Q: The target is glycerate kinase from Shewanella, possibly a single domain of it: MQYRIYILDVSPWGCGFQGEVAAQCDNGAPVWFYYQGNDQQAKQRFPINQWVTVELFGRLAKANLQTDIIEHRQSLQFPKHNCHFEASGQIVEITQTPDDTVYLLRSSFTLPFDNELGTSPISRGHWVNVTGELWATNWQT

The starting binder is a nanobody: EVQLVESGGGLVQTGDSLRLSCAASGSMSNVIFMAWFRQAPGKQRELVARVFNGGTLEYADFAKVRFTISRDTAKQTVYLQMSSLRPEDTAVYYCAVLKGRSAYWGQGTQVTVSS

This is the structural model for those sequences.
């Protein structure tokens, strides 16, 4: 899933191959994500003070059913001001392959995630709260 | 395609030390991190510590002082040295590898800390 975001900062971790990005959505909402790959390529791909298109994925995510079935919530938040997110919305697609299962959350924007830490059965149409880590994918050429 | 085998768990007393090992086999290309998670009965599985492919370490707050993660890349093995164990550390400890979009998990090793 591709997103148009404004890059605020790129923070390599010092190993040359990992780091994090601070950015904003078009509505000004903050977003943080990890990258895996060459730091110099990341600085070119996520140039500070520019709009870019990025693929993001929720990893080590956990979905739980929303308990209030009359009033459902949609949000994406970063309460720790880091790459750990909290999101709310509706499951609109589940894609199962031999290698993985991908859940698609419809929220204030659409987010694919892995539900790797989930313990409850989650189905298409369920309203959920999701926590996890946000990662850039498919960004290296 | 990655298989993980944990070892080193057991029954120990409060204040004891224990070293967990996790041997990985299969393709380790595109690995993002190797990690230890734990799950106590009735609790959610939680990160204990991880080592990213580039060597960066991350610890949960409860683990920062008492636990040490280390890696032997030649053996494709990750270790968790646990010191000053407490009854609240009782859990199944799982080794995990995040590779591409997939997590691979071991079967877990039980750690039980008696008071």
């Amino acid at each position: 899933m591709q997103y148009r975001i404004y890059i605020l900062d790129v923070s390599p971790w010092g190993c040359g191959f990992q780091g994090e990005v601070a950015a904003q959505c078009d509505n000004g909402a903050p977003v943080w994500f990890y990258y895996q790959g060459n730091d110099q390529q990341a600085k070119q791909r996520f140039p500070i003070n520019q709009w870019v298109t990025v693929e993001l994925f929720g990893r080590l995510a956990k979905a739980n059913l929303q308990t209030d079935i009359i009033e459902h919530r949609q949000s994406l938040q970063f309460p720790k001001h880091n790459c750990h997110f909290e999101a709310s919305g509706q499951i609109v697609e589940i894609t199962q392959t031999p290698d993985d299962t991908v859940y698609l959350l419809r929220s204030s924007f659409t987010l694919p995630f892995d539900n790797e830490l989930g313990t409850s059965p989650i189905s298409r149409g369920h309203w959920v709260n999701v926590t996890g880590e946000l990662w850039a994918t498919n960004w290296q050429t | 395609e990655v298989q993980l085998v944990e070892s080193g768990g057991g029954l120990v007393q409060t204040g004891d030390s224990l070293r967990l090992s996790c041997a990985a086999s299969g393709s380790m290309s595109n690995v993002i991190f190797m990690a230890w998670f734990r799950q106590a009965p009735g609790k959610q599985r939680e990160l204990v510590a991880r080592v990213f492919n580039g060597g960066t370490l991350e610890y949960a707050d409860f683990a920062k002082v008492r636990f040490t993660i280390s890696r032997d890349t030649a053996k494709q093995t990750v270790y968790l040295q646990m010191s000053s164990l407490r009854p609240e550390d009782t859990a199944v400890y799982y080794c995990a590898v995040l590779k591409g979009r997939s997590a691979y998990w071991g079967q877990g090793t039980q750690v039980t800390v008696s008071s």

Where does it sit?

A: On strands and loops where the target's hydrophobic W13, L60, L117 and W135 mix with charged R59, D100, E116 and E133. Numbering is sequential along each chain, with no antibody scheme. All structures and binding outcomes here are computed, with no measurements behind them.

Q: Each mutant is compared with the best design so far, the template. Is binding gained or reduced with V31H in CDR1 plus R50V and F52V in CDR2?

A: Reduced, by prediction. In the template, V31 grazes target Q36, R50 forms a salt bridge with target E133, and F52 rests against target W13, Q18 and W135. The mutant cannot be placed reliably. Valines supply neither charge nor a broad ring, a plausible cost, though no single change is isolated.

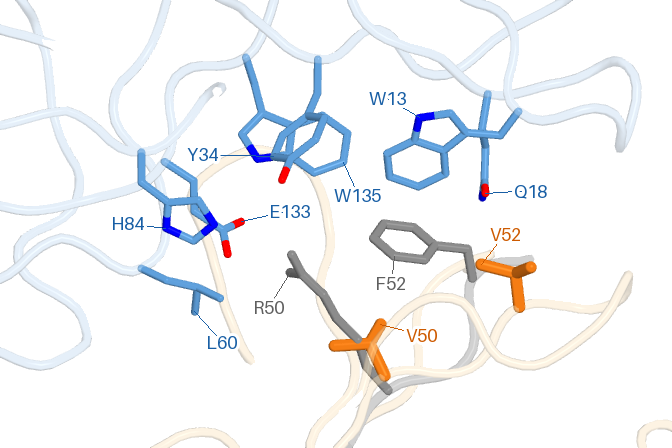
F52V and R50V overlaid on the template's pose near target W13, E133 and W135, with old side chains gray, new ones orange and target residues blue. Here and below, any dashes link polar atoms that lie close in one sampled model; only those that persist from model to model count as bonds in the text.

Q: What do R50H and the CDR3 changes G100W and R101V do to the interaction?

A: They are predicted to loosen it, leaving its geometry uncertain. The arginines that pair with target E133 and D100 are gone, and a bulky ring replaces the glycine whose backbone hydrogen-bonds to target R59. Any of these could matter.

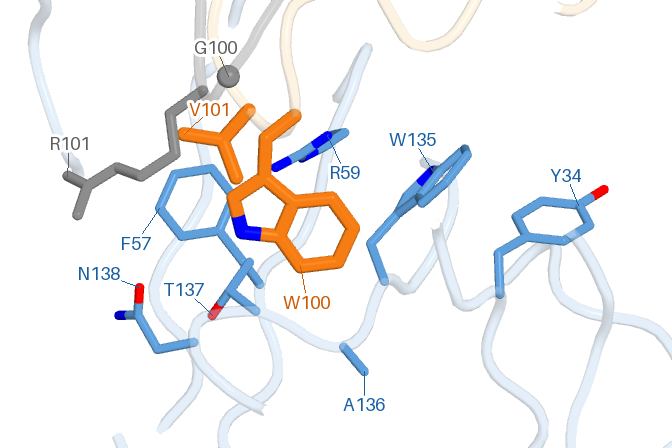
R101V and G100W overlaid on the template's pose near target F57, R59 and W135.

Q: Is the CDR2 mutant R50K, F52T, G54Y a gain or a loss?

A: Seemingly a loss, as modelled, with no dependable pose. Lysine keeps the charge but may not reach target E133 as arginine does. Threonine gives up the ring against the target's tryptophans, and tyrosine adds bulk where glycine just brushes target C15 and Q18. Their effects cannot be separated.

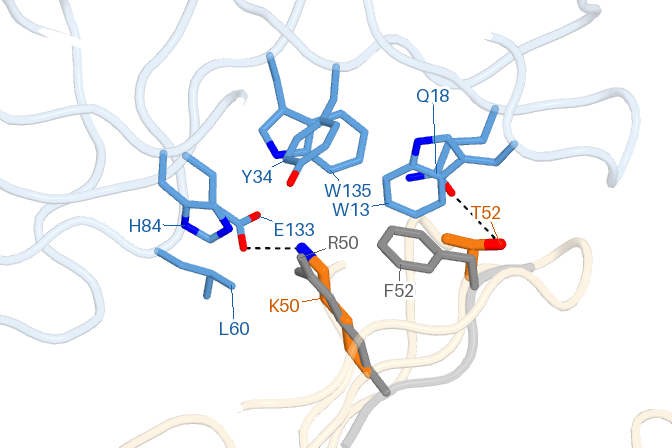
F52T and R50K near target W13, E133 and W135.

Q: How does F33I in CDR1 affect affinity?

A: It probably lowers it, the prediction says. The binder's F33 lies against target L60, and the mutant's contacts are unresolved. Isoleucine is also hydrophobic, so its shape, branched next to the backbone, may be the difficulty.

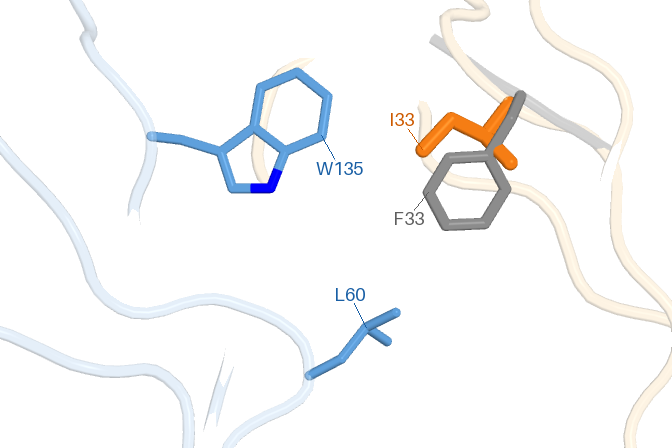
F33I overlaid on the template's pose beside target L60 and W135.

Q: Is N53L in CDR2 an upgrade over the template?

A: No, a predicted downgrade. The asparagine only skims target Q18 and Q36, and the leucine has no trustworthy placement, so the contacts do not explain this.

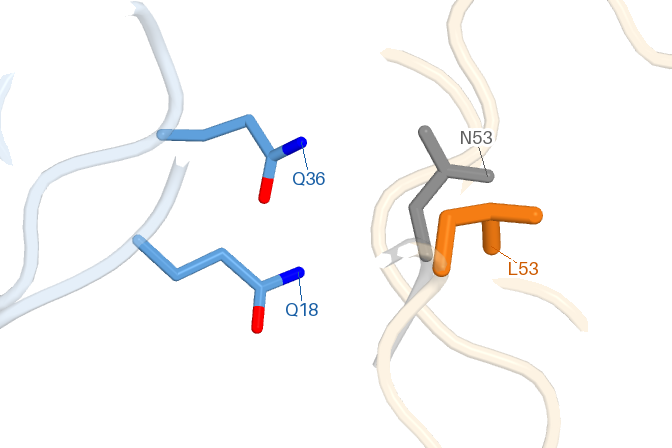
N53L overlaid on the template's pose beside target Q18 and Q36.

Q: Does R101L weaken or strengthen the grip?

A: It weakens the modelled grip, and no clear pose emerges. Uncharged leucine cannot replace arginine's salt bridge to target D100, which suggests that this pairing helps anchor CDR3.

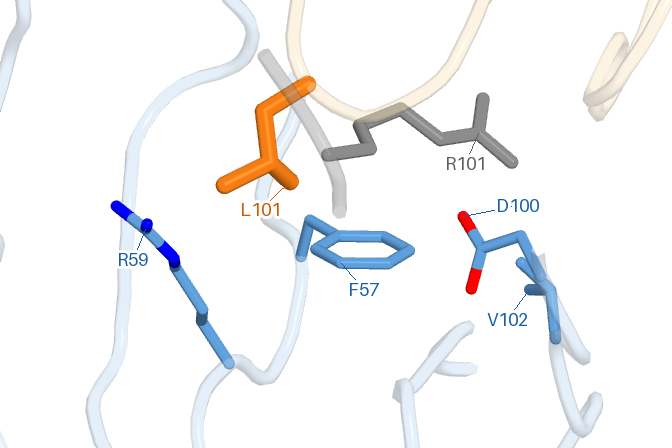
R101L among target F57, R59, D100 and V102.

Q: Is binding gained or reduced with G100R and S102F in CDR3?

A: Predicted binding is reduced, so the starting design remains the template. There, G100's backbone hydrogen-bonds to target R59, and S102 to the backbone of target D99. The mutant's arrangement is uncertain, but arginine may restrict a turn that glycine allows, and phenylalanine's side chain cannot make serine's bond.

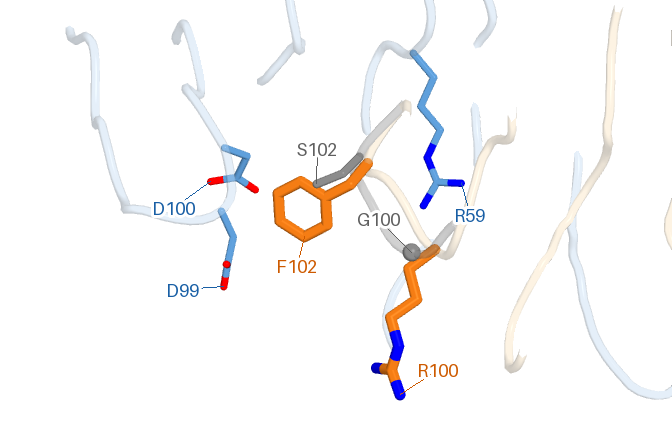
S102F and G100R overlaid on the template's pose near target R59, D99 and D100.

Q: What do N53I and S102R do to the interaction?

A: They tighten it in the prediction, and this mutant becomes the template. The binder's I53 settles against target F17, where asparagine had only glancing contacts nearby, and its G54 gains a backbone hydrogen bond to target Q18. R102 keeps the bond to target D99's backbone, and its positive charge may suit that acidic loop. Neither change can take the credit alone.

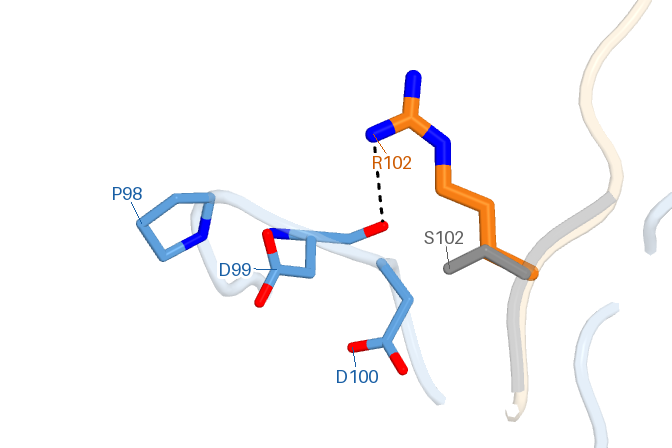
S102R beside target P98, D99 and D100.

Q: Is R101K a gain or a loss?

A: Seemingly a large loss in predicted binding. The template's R101 both leans on target F57 and pairs with target D100, while the mutant has no settled placement. Charge alone appears insufficient: arginine's flat tip can lie against a ring while donating hydrogen bonds, which lysine imitates poorly.

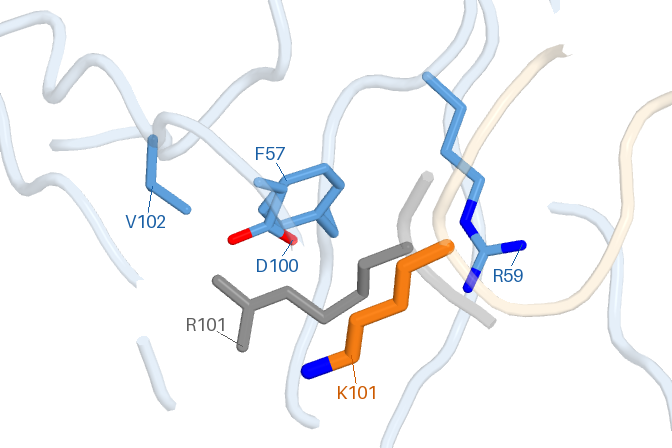
R101K among target F57, R59, D100 and V102.

Q: How do F52R and I53V affect affinity?

A: They are expected to lower it sharply. Arginine puts a charge where phenylalanine meets target W13, Q18 and W135, and valine shortens the side chain touching target F17. Lost aromatic packing is a likely cause, but the changes come together and the new contacts are unknown.

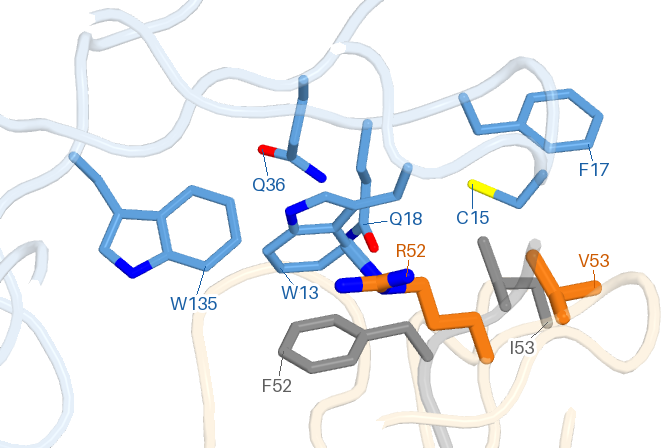
F52R and I53V near target W13, F17, Q18 and W135.

Q: Is N30S in CDR1 with A103N in CDR3 an upgrade?

A: No, a computed downgrade. Binder position 30 loses its faint touch on target Q36, while 103 still rests on target E116. The backbone bond to target R59 passes from binder G100 to R101, which leaves target F57. Binder V31 loses its backbone bond to target Q36, though Q44 gains a hydrogen bond to target T119. The loops seem to shift unfavorably.

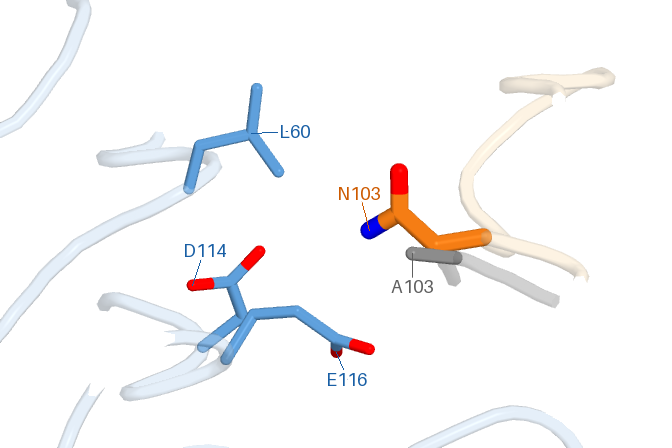
A103N near target L60, D114 and E116.

Q: Does V31H alone weaken or strengthen the grip?

A: It greatly strengthens the predicted grip and is carried forward. Histidine makes the same backbone bond to target Q36 as valine, so its own contacts do not explain the gain. Elsewhere, binder I32 and L98 now press against target R59, and R101 against target D100, while I32 and W105 lose their packing with target Q36 and E116 respectively. The benefit may come from reseating the loops.

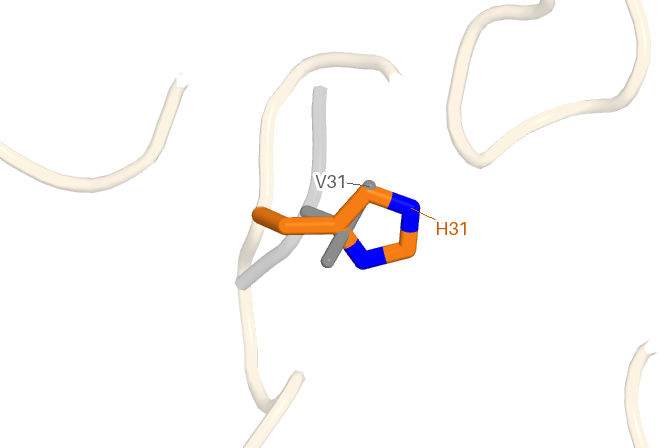
V31H, with no target residue close enough to be drawn.

Q: Is binding gained or reduced with F33L, I53N and, in CDR3, L98V?

A: Gained, by prediction, and all three enter the template. L33 keeps the contact with target L60, and V98 joins it there, whereas L98 lay on target R59. The restored N53 sits against target F17, which I53 by now only grazes. Binder I32 regains target Q36, and F52 leaves target Q18. The smaller side chains may fit better together around target L60, though no change is isolated.

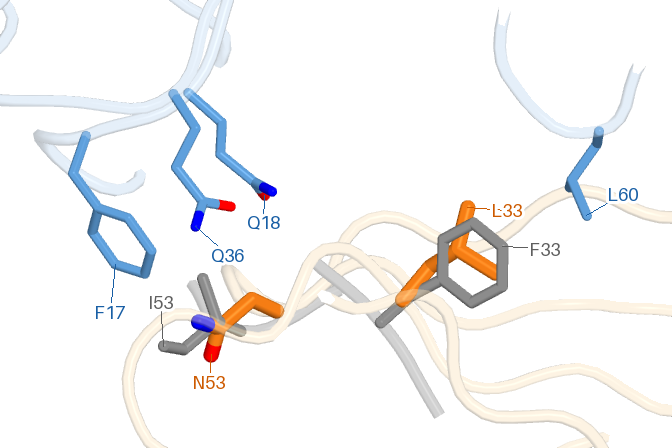
I53N and F33L near target F17, Q18, Q36 and L60.

Q: What does R50Y do to the interaction?

A: It loosens the modelled interaction severely, leaving no reliable pose. Neutral tyrosine cannot form arginine's salt bridge with target E133, and as a lone change it points to that pairing as an anchor.

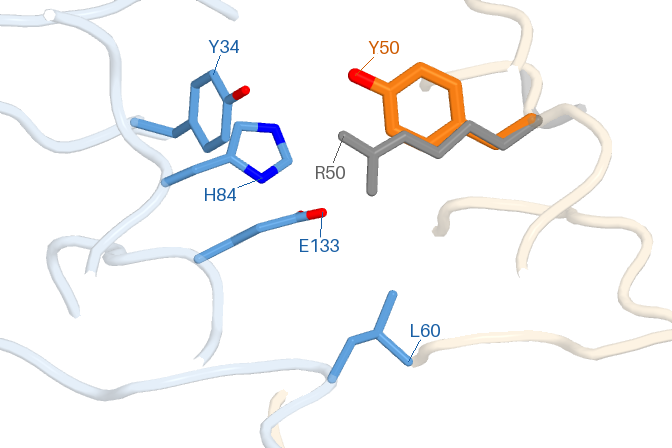
R50Y overlaid on the template's pose near target Y34, L60, H84 and E133.

Q: Is A103N alone a gain or a loss?

A: Seemingly a heavy loss, as computed. Alanine nestles against target E116 and hydrogen-bonds to it through the backbone. The mutant's position is unclear, but a larger polar side chain may disturb so close an approach.

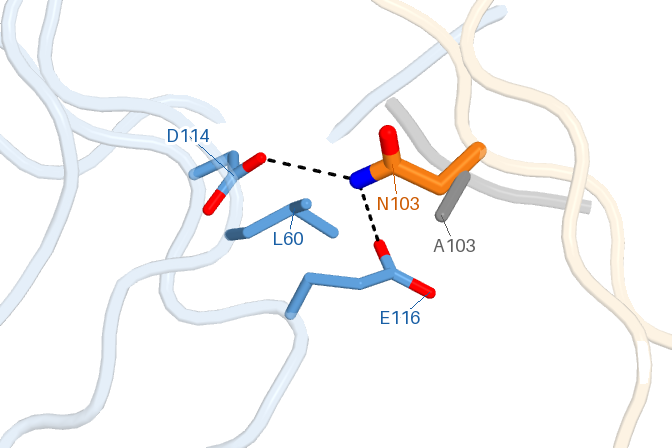
A103N beside target L60, D114 and E116.

Q: Which design is best overall?

A: The template carrying V31H, F33L, L98V and S102R, predicted to bind far better than the start and with a confidently modelled interface: EVQLVESGGGLVQTGDSLRLSCAASGSMSNHILMAWFRQAPGKQRELVARVFNGGTLEYADFAKVRFTISRDTAKQTVYLQMSSLRPEDTAVYYCAVVKGRRAYWGQGTQVTVSS

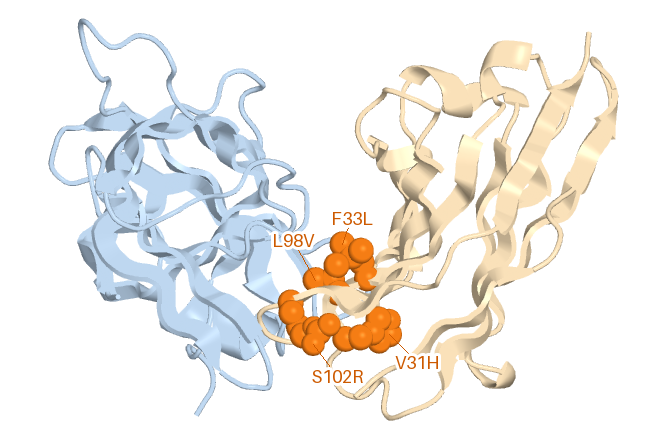
The whole final complex, with the target pale blue, the binder pale orange and side chains that differ from the start as orange spheres.

Q: What does this target want from a binder?

A: The predictions favor arginines facing its acidic residues: binder R50 at target E133, R101 at target D100 and F57, and, less certainly, R102 at target D99's backbone. They favor an aromatic F52 against target W13 and W135, I32 against target W135 and R59, and compact hydrophobic L33 and V98 around target L60. Histidine is preferred to valine at binder position 31, for unclear reasons. The framework's F37 and W105 cover target L117, though no mutant probes them.

They also favor keeping the binder's G54, G100 and A103 small where their backbones bond to the target, with only A103 examined alone. What they argue against is replacing R50 or R101, even with lysine, removing the ring at 52, or placing isoleucine at 33, leucine at 53 or asparagine at 103.